# Reshaping a minibinder's interface with a RepB family protein

The starting design was a 63-residue, three-helix minibinder directed at a RepB family plasmid replication initiator protein from Moraxella catarrhalis. All structures and binding effects described here are model predictions, and experiments might show otherwise.

Target sequence: MYELIHKWKDIEKTPEMTVFEWKAYFGLANGYPQAAEFKHRVLDPAIKQINAQEGFKLTLESRKEGRNTSHFMLKIKVLKKPNKRMMRQALINALS

Starting design: MSSIIQIILALLALAAAKTAYSKKKKKGSIKYQKKFIEKIKENDEENKDFYEEMLEKIDEILQ

Here is the predicted structure of the unmutated complex.
């Protein structure tokens, strides 16, 4: 019973946003002219840091138009019900 | 919009600022995220304490 209470298998999804919209969200509208470099230098390392925290699994999905990535969407799998301690630890890890 | 999505995106943006940027760009990006987090806090009272903790840690970094 308590094991079922402590398992939370919800998946949240961001809207599918353009590469420019993602860069603007991070305050980087004028940087990383290539989407692949933005993904490799910004998104992938940041996602890896959050995924090192237990309780969450972030998966980045992309859509191409022609040969170039045009959009990203982030799937957020919440593996444990969030509590204040989990969120504080995630904050510490993101800033370390 | 889900509170958990906004919190995770804020955490992701802070991690990105820390790991990917020059010292000047990092500080600018973190200041930008502070303003975004302040706006989220105004609209999500359920997680107010967490947002206040985020802002406190950000202020320590920016000083």

Helix 1 supplied most of the interface, laying I8, L11 and L12 against a hydrophobic surface that included target F26, I47, F56, L58, I76 and L91. Helix 2 sat beside target Y25 and F26, while helix 3 met the target's C-terminal stretch at M87, R88, L91 and L95.

Each candidate was built from the parent, the best design up to that point, and compared with it. Residues belong to the binder unless identified as the target's.

## Helix 1 and its neighbours

The first candidate was I7V+Q33E. In the parent, I7 rested on target M87, and Q33 in helix 2 hydrogen-bonded to the backbone of target Y25. With both substitutions, the modelled complex appeared about as stable as the parent, which was kept. The smaller V7 still reached target M87, whereas E33 lost the hydrogen bond and only grazed target F26, suggesting that this bond contributed little.

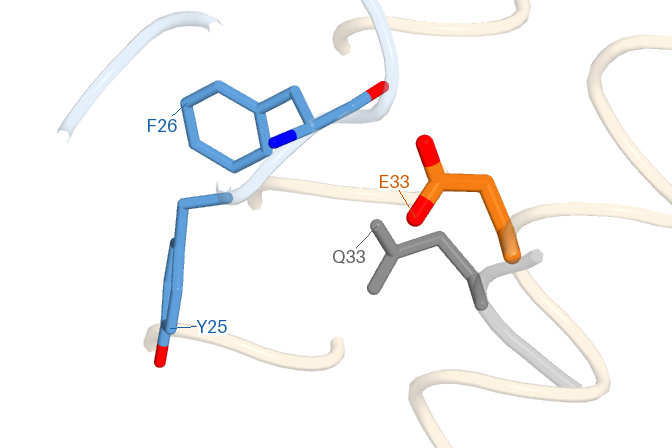
Q33E is shown near target Y25 and F26, with the old side chain in gray, the new one in orange and target residues in blue. Dashes in these pictures mark polar contacts in a single prediction; the discussion ignores those that don't recur across predictions.

A16G removed a helix 1 methyl group that lightly brushed target V42 and A46. It seemed to leave predicted affinity intact and was not adopted. G16 made similarly faint contact with those residues and target F26, so there was probably little packing to lose.

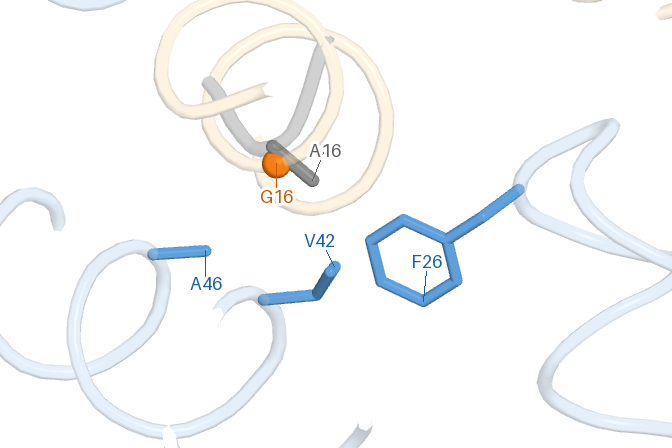
A16G is shown beside target F26, V42 and A46.

I8F+L11D changed two central residues: I8 lay against target F56, L58 and I76, and L11 against target A90 and L91. According to the structural model, the pair greatly decreased binding. The binder could not be placed reliably, so the new contacts were unknown. Burying aspartate's charge among nonpolar groups is usually costly, and phenylalanine may have crowded its site, but either could have been responsible.

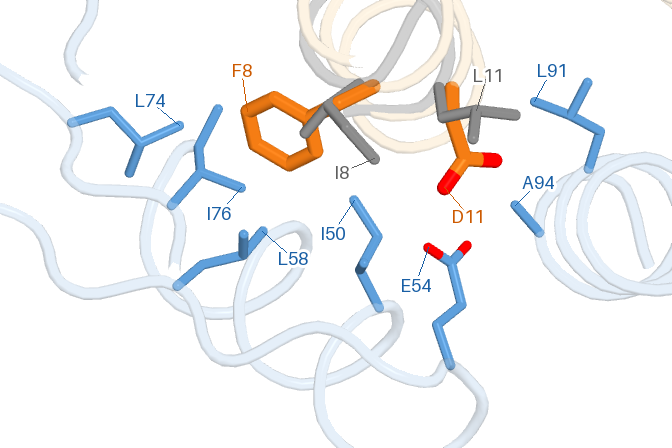
I8F+L11D is shown with target I50, L58, I76 and L91.

K18R altered a helix 1 lysine that leaned on the target's terminal S96. It appeared inconsequential for predicted binding, and the starting design remained the parent. R18 formed hydrogen bonds to target Q49 and the backbone of target S96. Such bonds compete with water at an interface's edge, which may explain why they brought no clear gain.

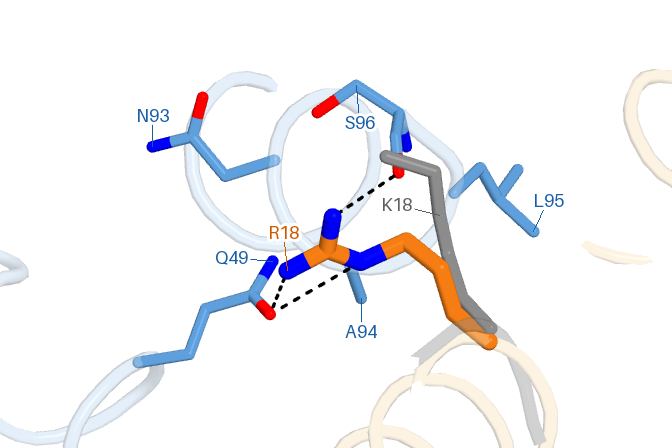
K18R is shown near target Q49 and S96.

## Where helices 1 and 3 share the target

I7F+K57R replaced I7, which touched target M87, and K57 in helix 3, which lay on target L91 close to the like charge of target R88. The variant's predicted engagement with the target intensified, and it became the parent. F7 spanned target F56 and M87, while R57 settled against target L95. A ring bridging two hydrophobic patches and relief of charge repulsion were both plausible contributors, although neither substitution was tested alone.

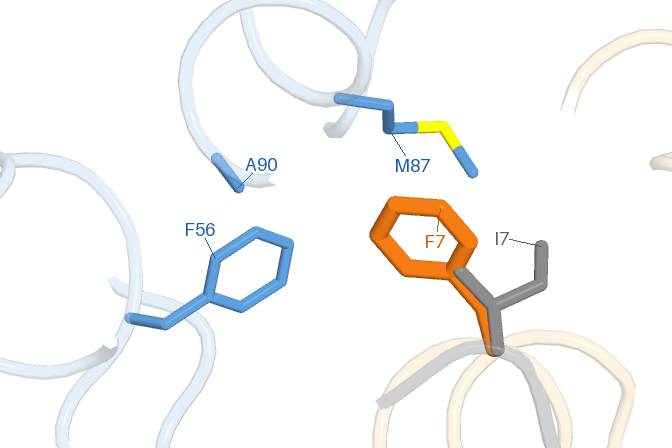
I7F is shown with target F56, M87 and A90.

L11M exchanged a leucine that now contacted target I50, A90 and L91. Carrying it, the computed complex appeared less stable than the parent. M11 kept target I50 and A90 but lost target L91, as did the nearby binder residue L14. The flexible, unbranched methionine probably filled this space less snugly than a branched side chain.

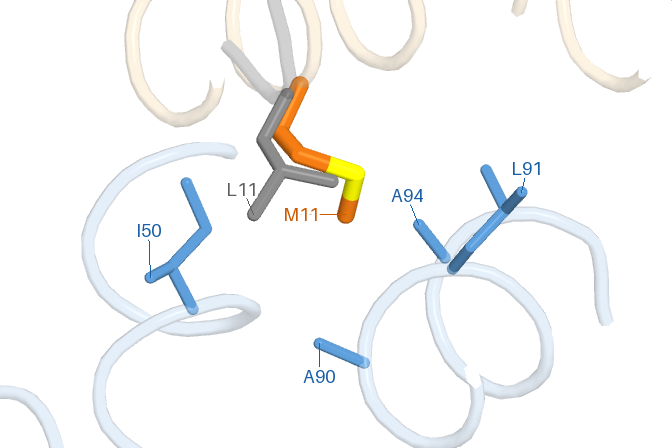
L11M is shown among target I50, A90, L91 and A94.

Next came I4V+I8E+A15K+D49E. I4 had touched target F56 and P82, I8 target F56, L58 and I76, and A15 target A46, while D49 had no consistent partner. The combination seemed to diminish predicted affinity sharply. V4 lost target P82, E8 lost target L58, K15 reached target Q49 and A94, and E49 skimmed target K84 and R88. A carboxylate against the target's hydrophobic strands was the likeliest cause, though the other substitutions may have added to the loss.

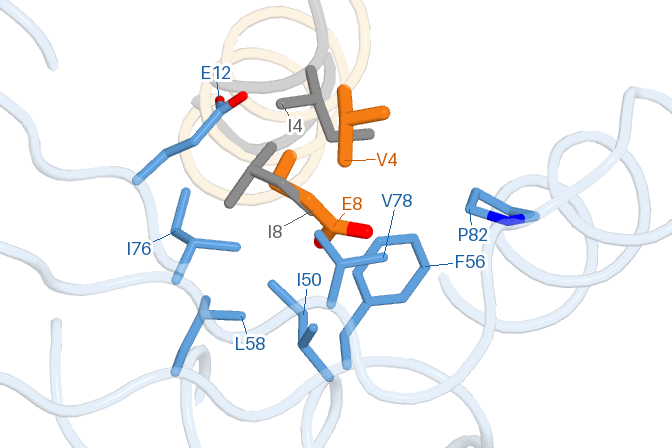
I4V+I8E is shown with target F56, L58, I76 and P82.

M54V shortened a helix 3 residue that rested on target L91. In the structural model, it decreased binding. V54 still met target L91, but L14 no longer did. Valine may have been too small to support the surrounding hydrophobic cluster, a reminder that a substitution can keep its own contact while disturbing a neighbour's.

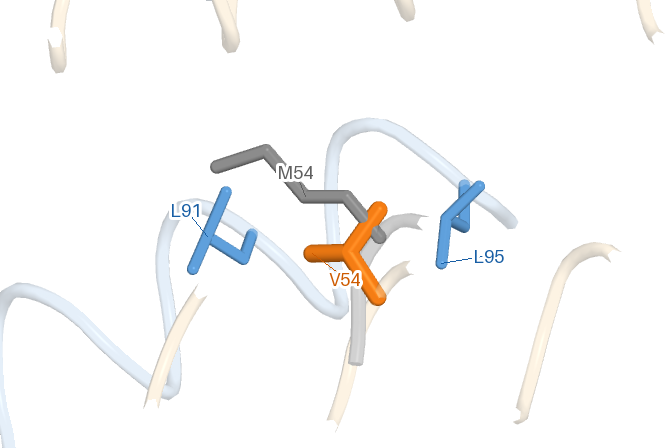
M54V is shown beside target L91 and L95.

I5P+I8M changed residues facing the target's strands, I5 on target E12 and I76, and I8 on target F56, L58 and I76. The pair appeared detrimental to modelled binding. Both new residues kept the same partners, so the contacts did not explain the result. Proline might have strained the beginning of helix 1, or methionine might have paid a greater cost to be held still.

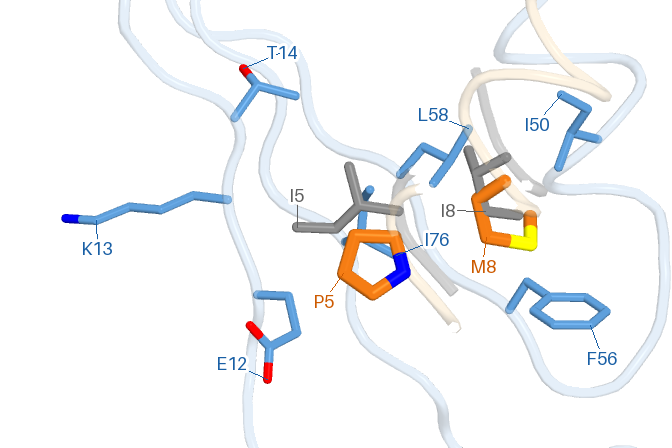
I5P+I8M is shown against target E12, F56, L58 and I76.

F50I replaced a helix 3 ring lying along target K84, M87 and R88. This variant's engagement was predicted to strengthen, and it became the parent, retaining I7F+K57R. The binder's I50 kept the same partners, while F7 gained target L91, A13 gained target F26, and L14 moved from target L95 to A94. The smaller side chain may have let helix 1 seat more closely.

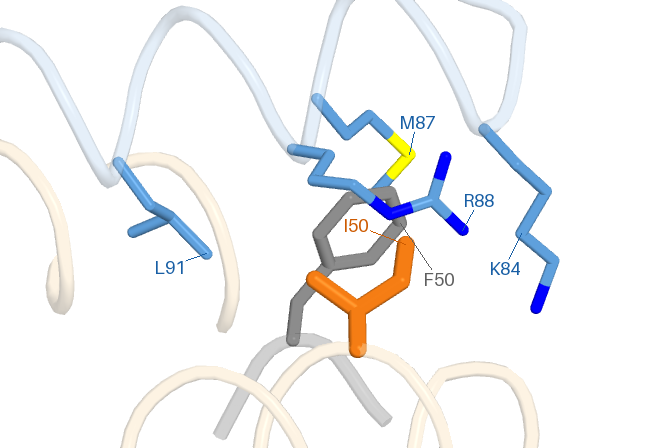
F50I is shown with target K84, M87, R88 and L91.

## The hydrophobic centre and the rim at target R88

L12I+A20T+I50T+E53K involved both helices 1 and 3. L12 had nestled among target F26, A46, I47 and I50, and A20 had touched target L28. The binder's I50 lay along target K84, M87 and R88, and E53 formed a salt bridge with that arginine. With these substitutions, the modelled complex appeared far less stable than the parent. I12 lost target A46 and I47, T20 made only glancing contacts, T50 retained just target M87, and K53 had no lasting partner. Thinner packing and the lost salt bridge probably both mattered.

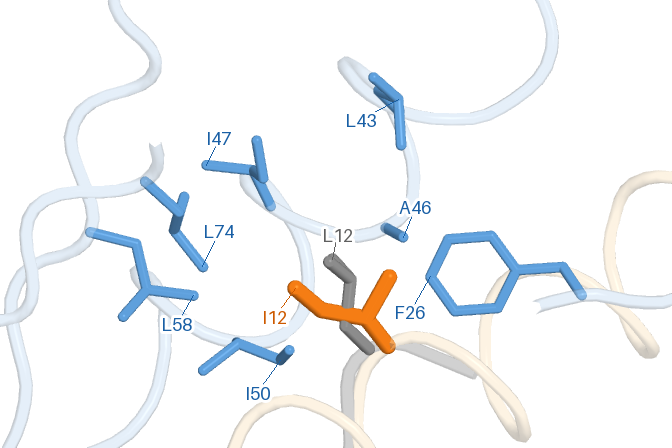
L12I is shown among target F26, A46, I47 and I50.

F7Q+E53W replaced the ring touching target F56, M87 and L91, along with the glutamate paired with target R88. It seemed to reduce computed affinity greatly. Q7 kept only target M87, while W53 spread over target R88, L91 and I92. The added tryptophan surface apparently could not make up for losing the ring, the salt bridge or both.

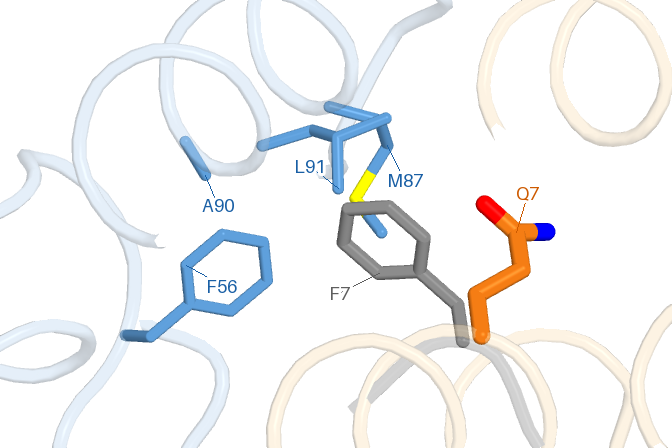
F7Q is shown with target F56, M87 and L91.

F7K+A15G changed the same ring and removed a methyl group resting on target A46. According to the structural model, binding fell steeply. K7 reached only target M87, and G15 scarcely met target A46 and A94. Glycine may have loosened the helix, but a second large loss with a polar residue at position 7 suggested that this site preferred a hydrophobic one.

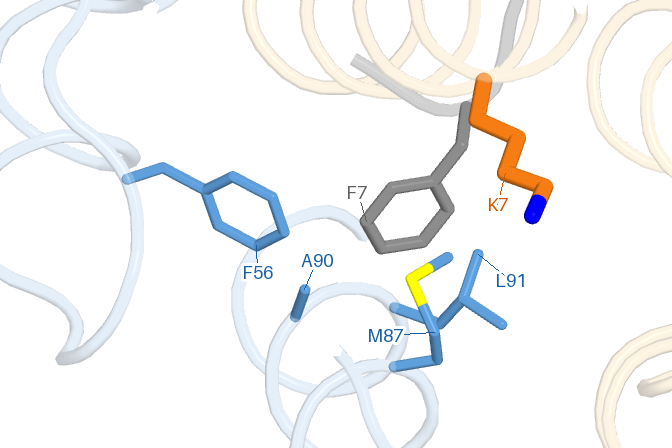
F7K is shown with target F56, M87 and L91.

R57P replaced a helix 3 arginine that, in this parent, leaned on target I92. It appeared highly detrimental to predicted binding. P57 touched target L95 instead, and distant helix 1 contacts with target P45, P82 and N93 disappeared. Proline lacks the backbone amide hydrogen needed within a helix, so it probably distorted helix 3 and shifted the binder's seating.

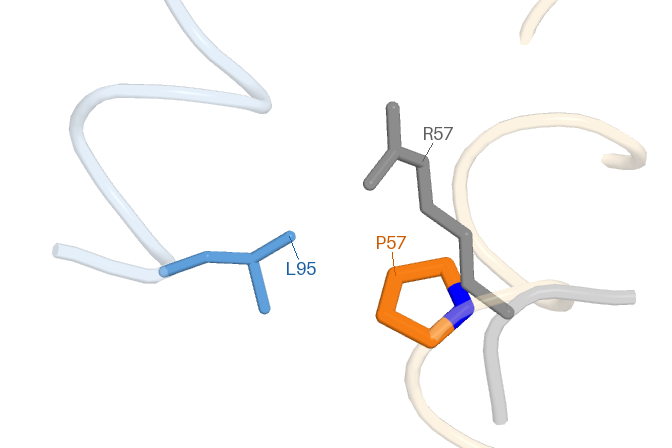
R57P is shown near target L95, with the old binder superimposed on the new pose.

## Along helix 1, from target L91 to target L28

L11F+M54F introduced rings where L11 had met target I50, A90 and L91, and M54 had met target L91, I92 and L95. The variant's predicted engagement faded markedly. F11 lost target L91 while reaching target Q53 and A94, and F54 lost target I92. Helix 2 also gave up hydrogen bonds to target S96. Together, the rings were probably too bulky for the space around target L91.

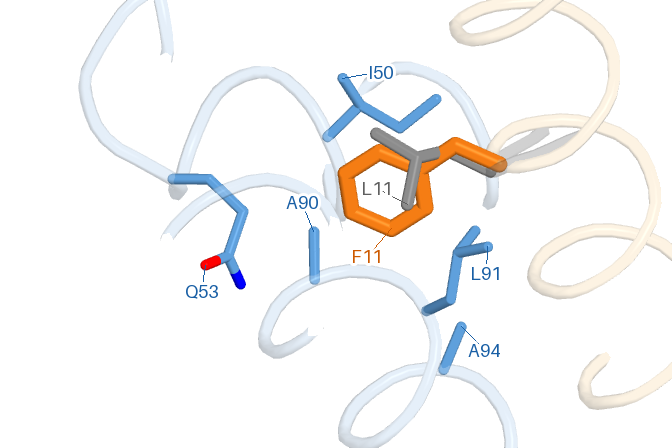
L11F is shown among target I50, Q53, A90, L91 and A94.

L9M+R57N altered L9, which sat against target W22 and Y25, and R57, which touched target I92. Carrying the pair, the computed complex appeared less stable than the parent. M9 kept both aromatic partners, but N57 only brushed target L95, and several helix 2 contacts were lost. Asparagine's short reach and weak preference for helices offered one explanation, though methionine could also have fitted less well.

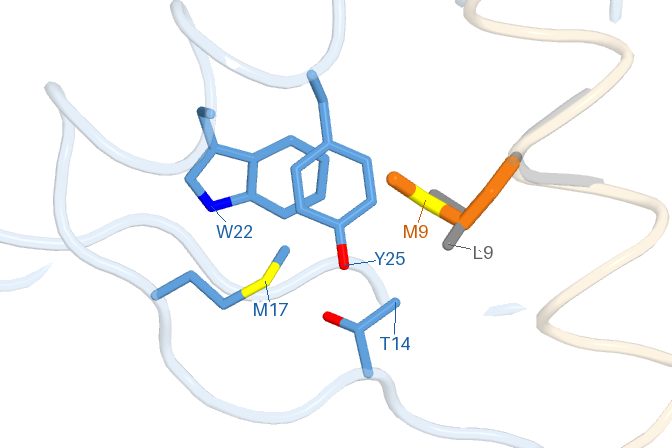
L9M is shown beside target T14, M17, W22 and Y25.

I4L+L11I+A20F+M54I changed four nonpolar residues. I4 had contacted target E12, F56 and P82; L11, target I50, A90 and L91; A20, target L28; and M54, target L91, I92 and L95. The set seemed to enhance predicted affinity greatly, and this candidate became the parent. I11 and F20 kept their predecessors' partners, L4 lost target P82, and I54 retained only target L91, so the contacts alone did not explain the gain. F20 may have covered target L28 more fully, or the branched side chains may have fitted more tightly, but no single substitution could be credited.

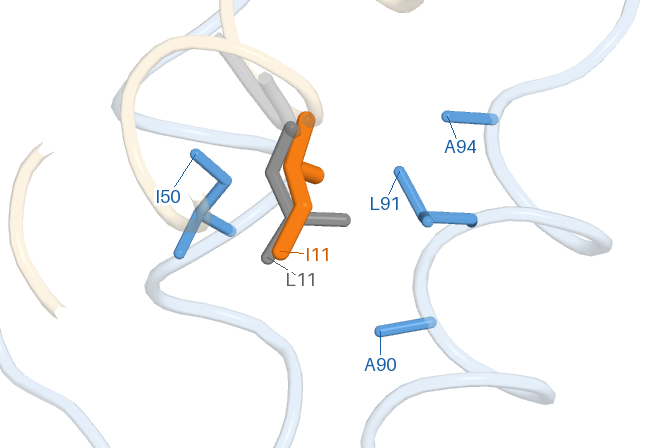
L11I is shown among target I50, A90, L91 and A94.

A13S+F20R replaced the alanine on target F26 and the phenylalanine on target L28. The structural model indicated a large decrease in binding. S13 and R20 kept those partners, and R20 added packing and a hydrogen bond with target Y32. The cost of stripping water from polar groups beside nonpolar residues may have outweighed the new bond.

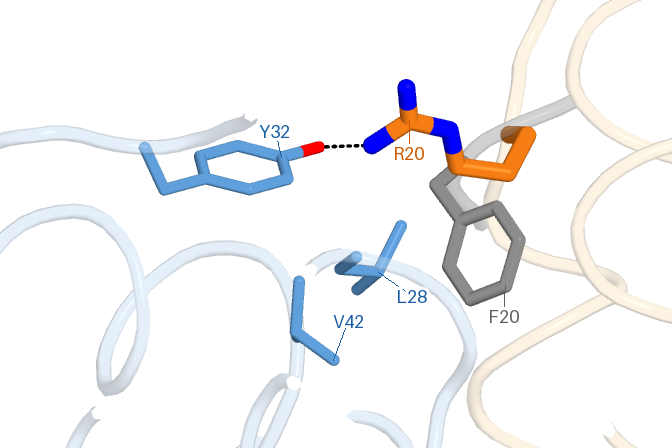
F20R is shown with target L28, Y32 and V42.

L9M+F20Y+Q33A+I40V extended into helix 2. L9 had touched target W22 and Y25, and F20 target L28. Q33 had hydrogen-bonded to target A94 and S96 while resting on target L95, and I40 had grazed target Y25. The combination appeared detrimental to predicted binding, and the parent was kept. M9 held the same partners and Y20 added target Y32, but neither A33 nor V40 maintained a contact. Losing the glutamine's bonds was a plausible cause, as was L9M, which had also featured in an earlier loss.

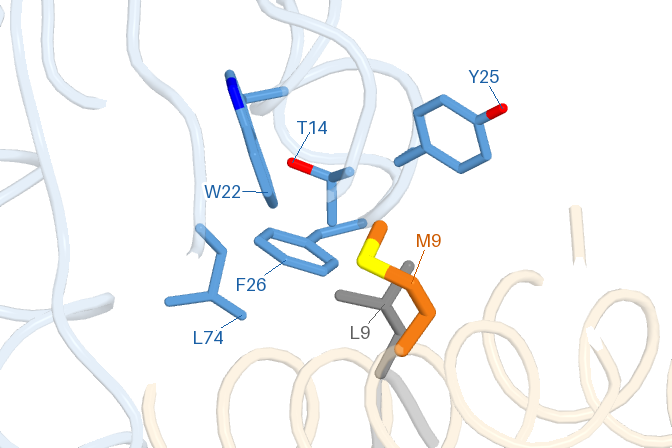
L9M is shown with target T14, W22, Y25, F26 and L74.

## The interface as a whole

The best design carried I4L+I7F+L11I+A20F+F50I+M54I+K57R. It was predicted to bind far better than the starting design, and its interface was modelled with confidence.

Final design: MSSLIQFILAILALAAAKTFYSKKKKKGSIKYQKKFIEKIKENDEENKDIYEEILERIDEILQ

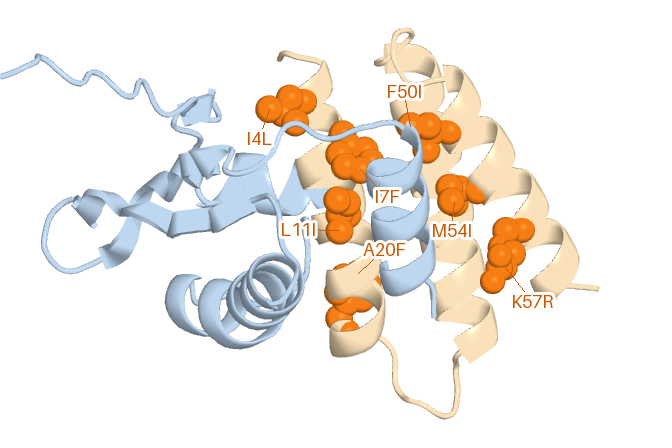
The whole final complex is shown with the target in pale blue, the binder in pale orange and the side chains that differ from the start as orange spheres.

Against this target, the predictions favored a closely fitted hydrophobic face on helix 1. Its centre consisted of F7 against target M87 and L91, I8 on the target's strands, L9 beside target W22 and Y25, and L12 between target F26 and I50. Position 11 suited a branched aliphatic residue, leucine or isoleucine. The preferred design flanked these with L4 and F20 and kept alanine at positions 13 and 15, although that evidence came from combined substitutions.

On helix 3, the predictions favored isoleucine over phenylalanine at position 50 and an aliphatic residue larger than valine at position 54, with E53 paired to target R88 and arginine retained at position 57. Q33 tied helix 2 to the target's C-terminus in the best design, though it had seemed dispensable in the starting pose.

The predictions argued against proline within helix 3 and methionine at position 11. They also disfavored combinations that put polar or charged residues at positions 7, 8, 11, 13 or 20, or rings at both 11 and 54. Overall, they favored nonpolar side chains of matching size and shape over additional hydrogen bonds at the rim.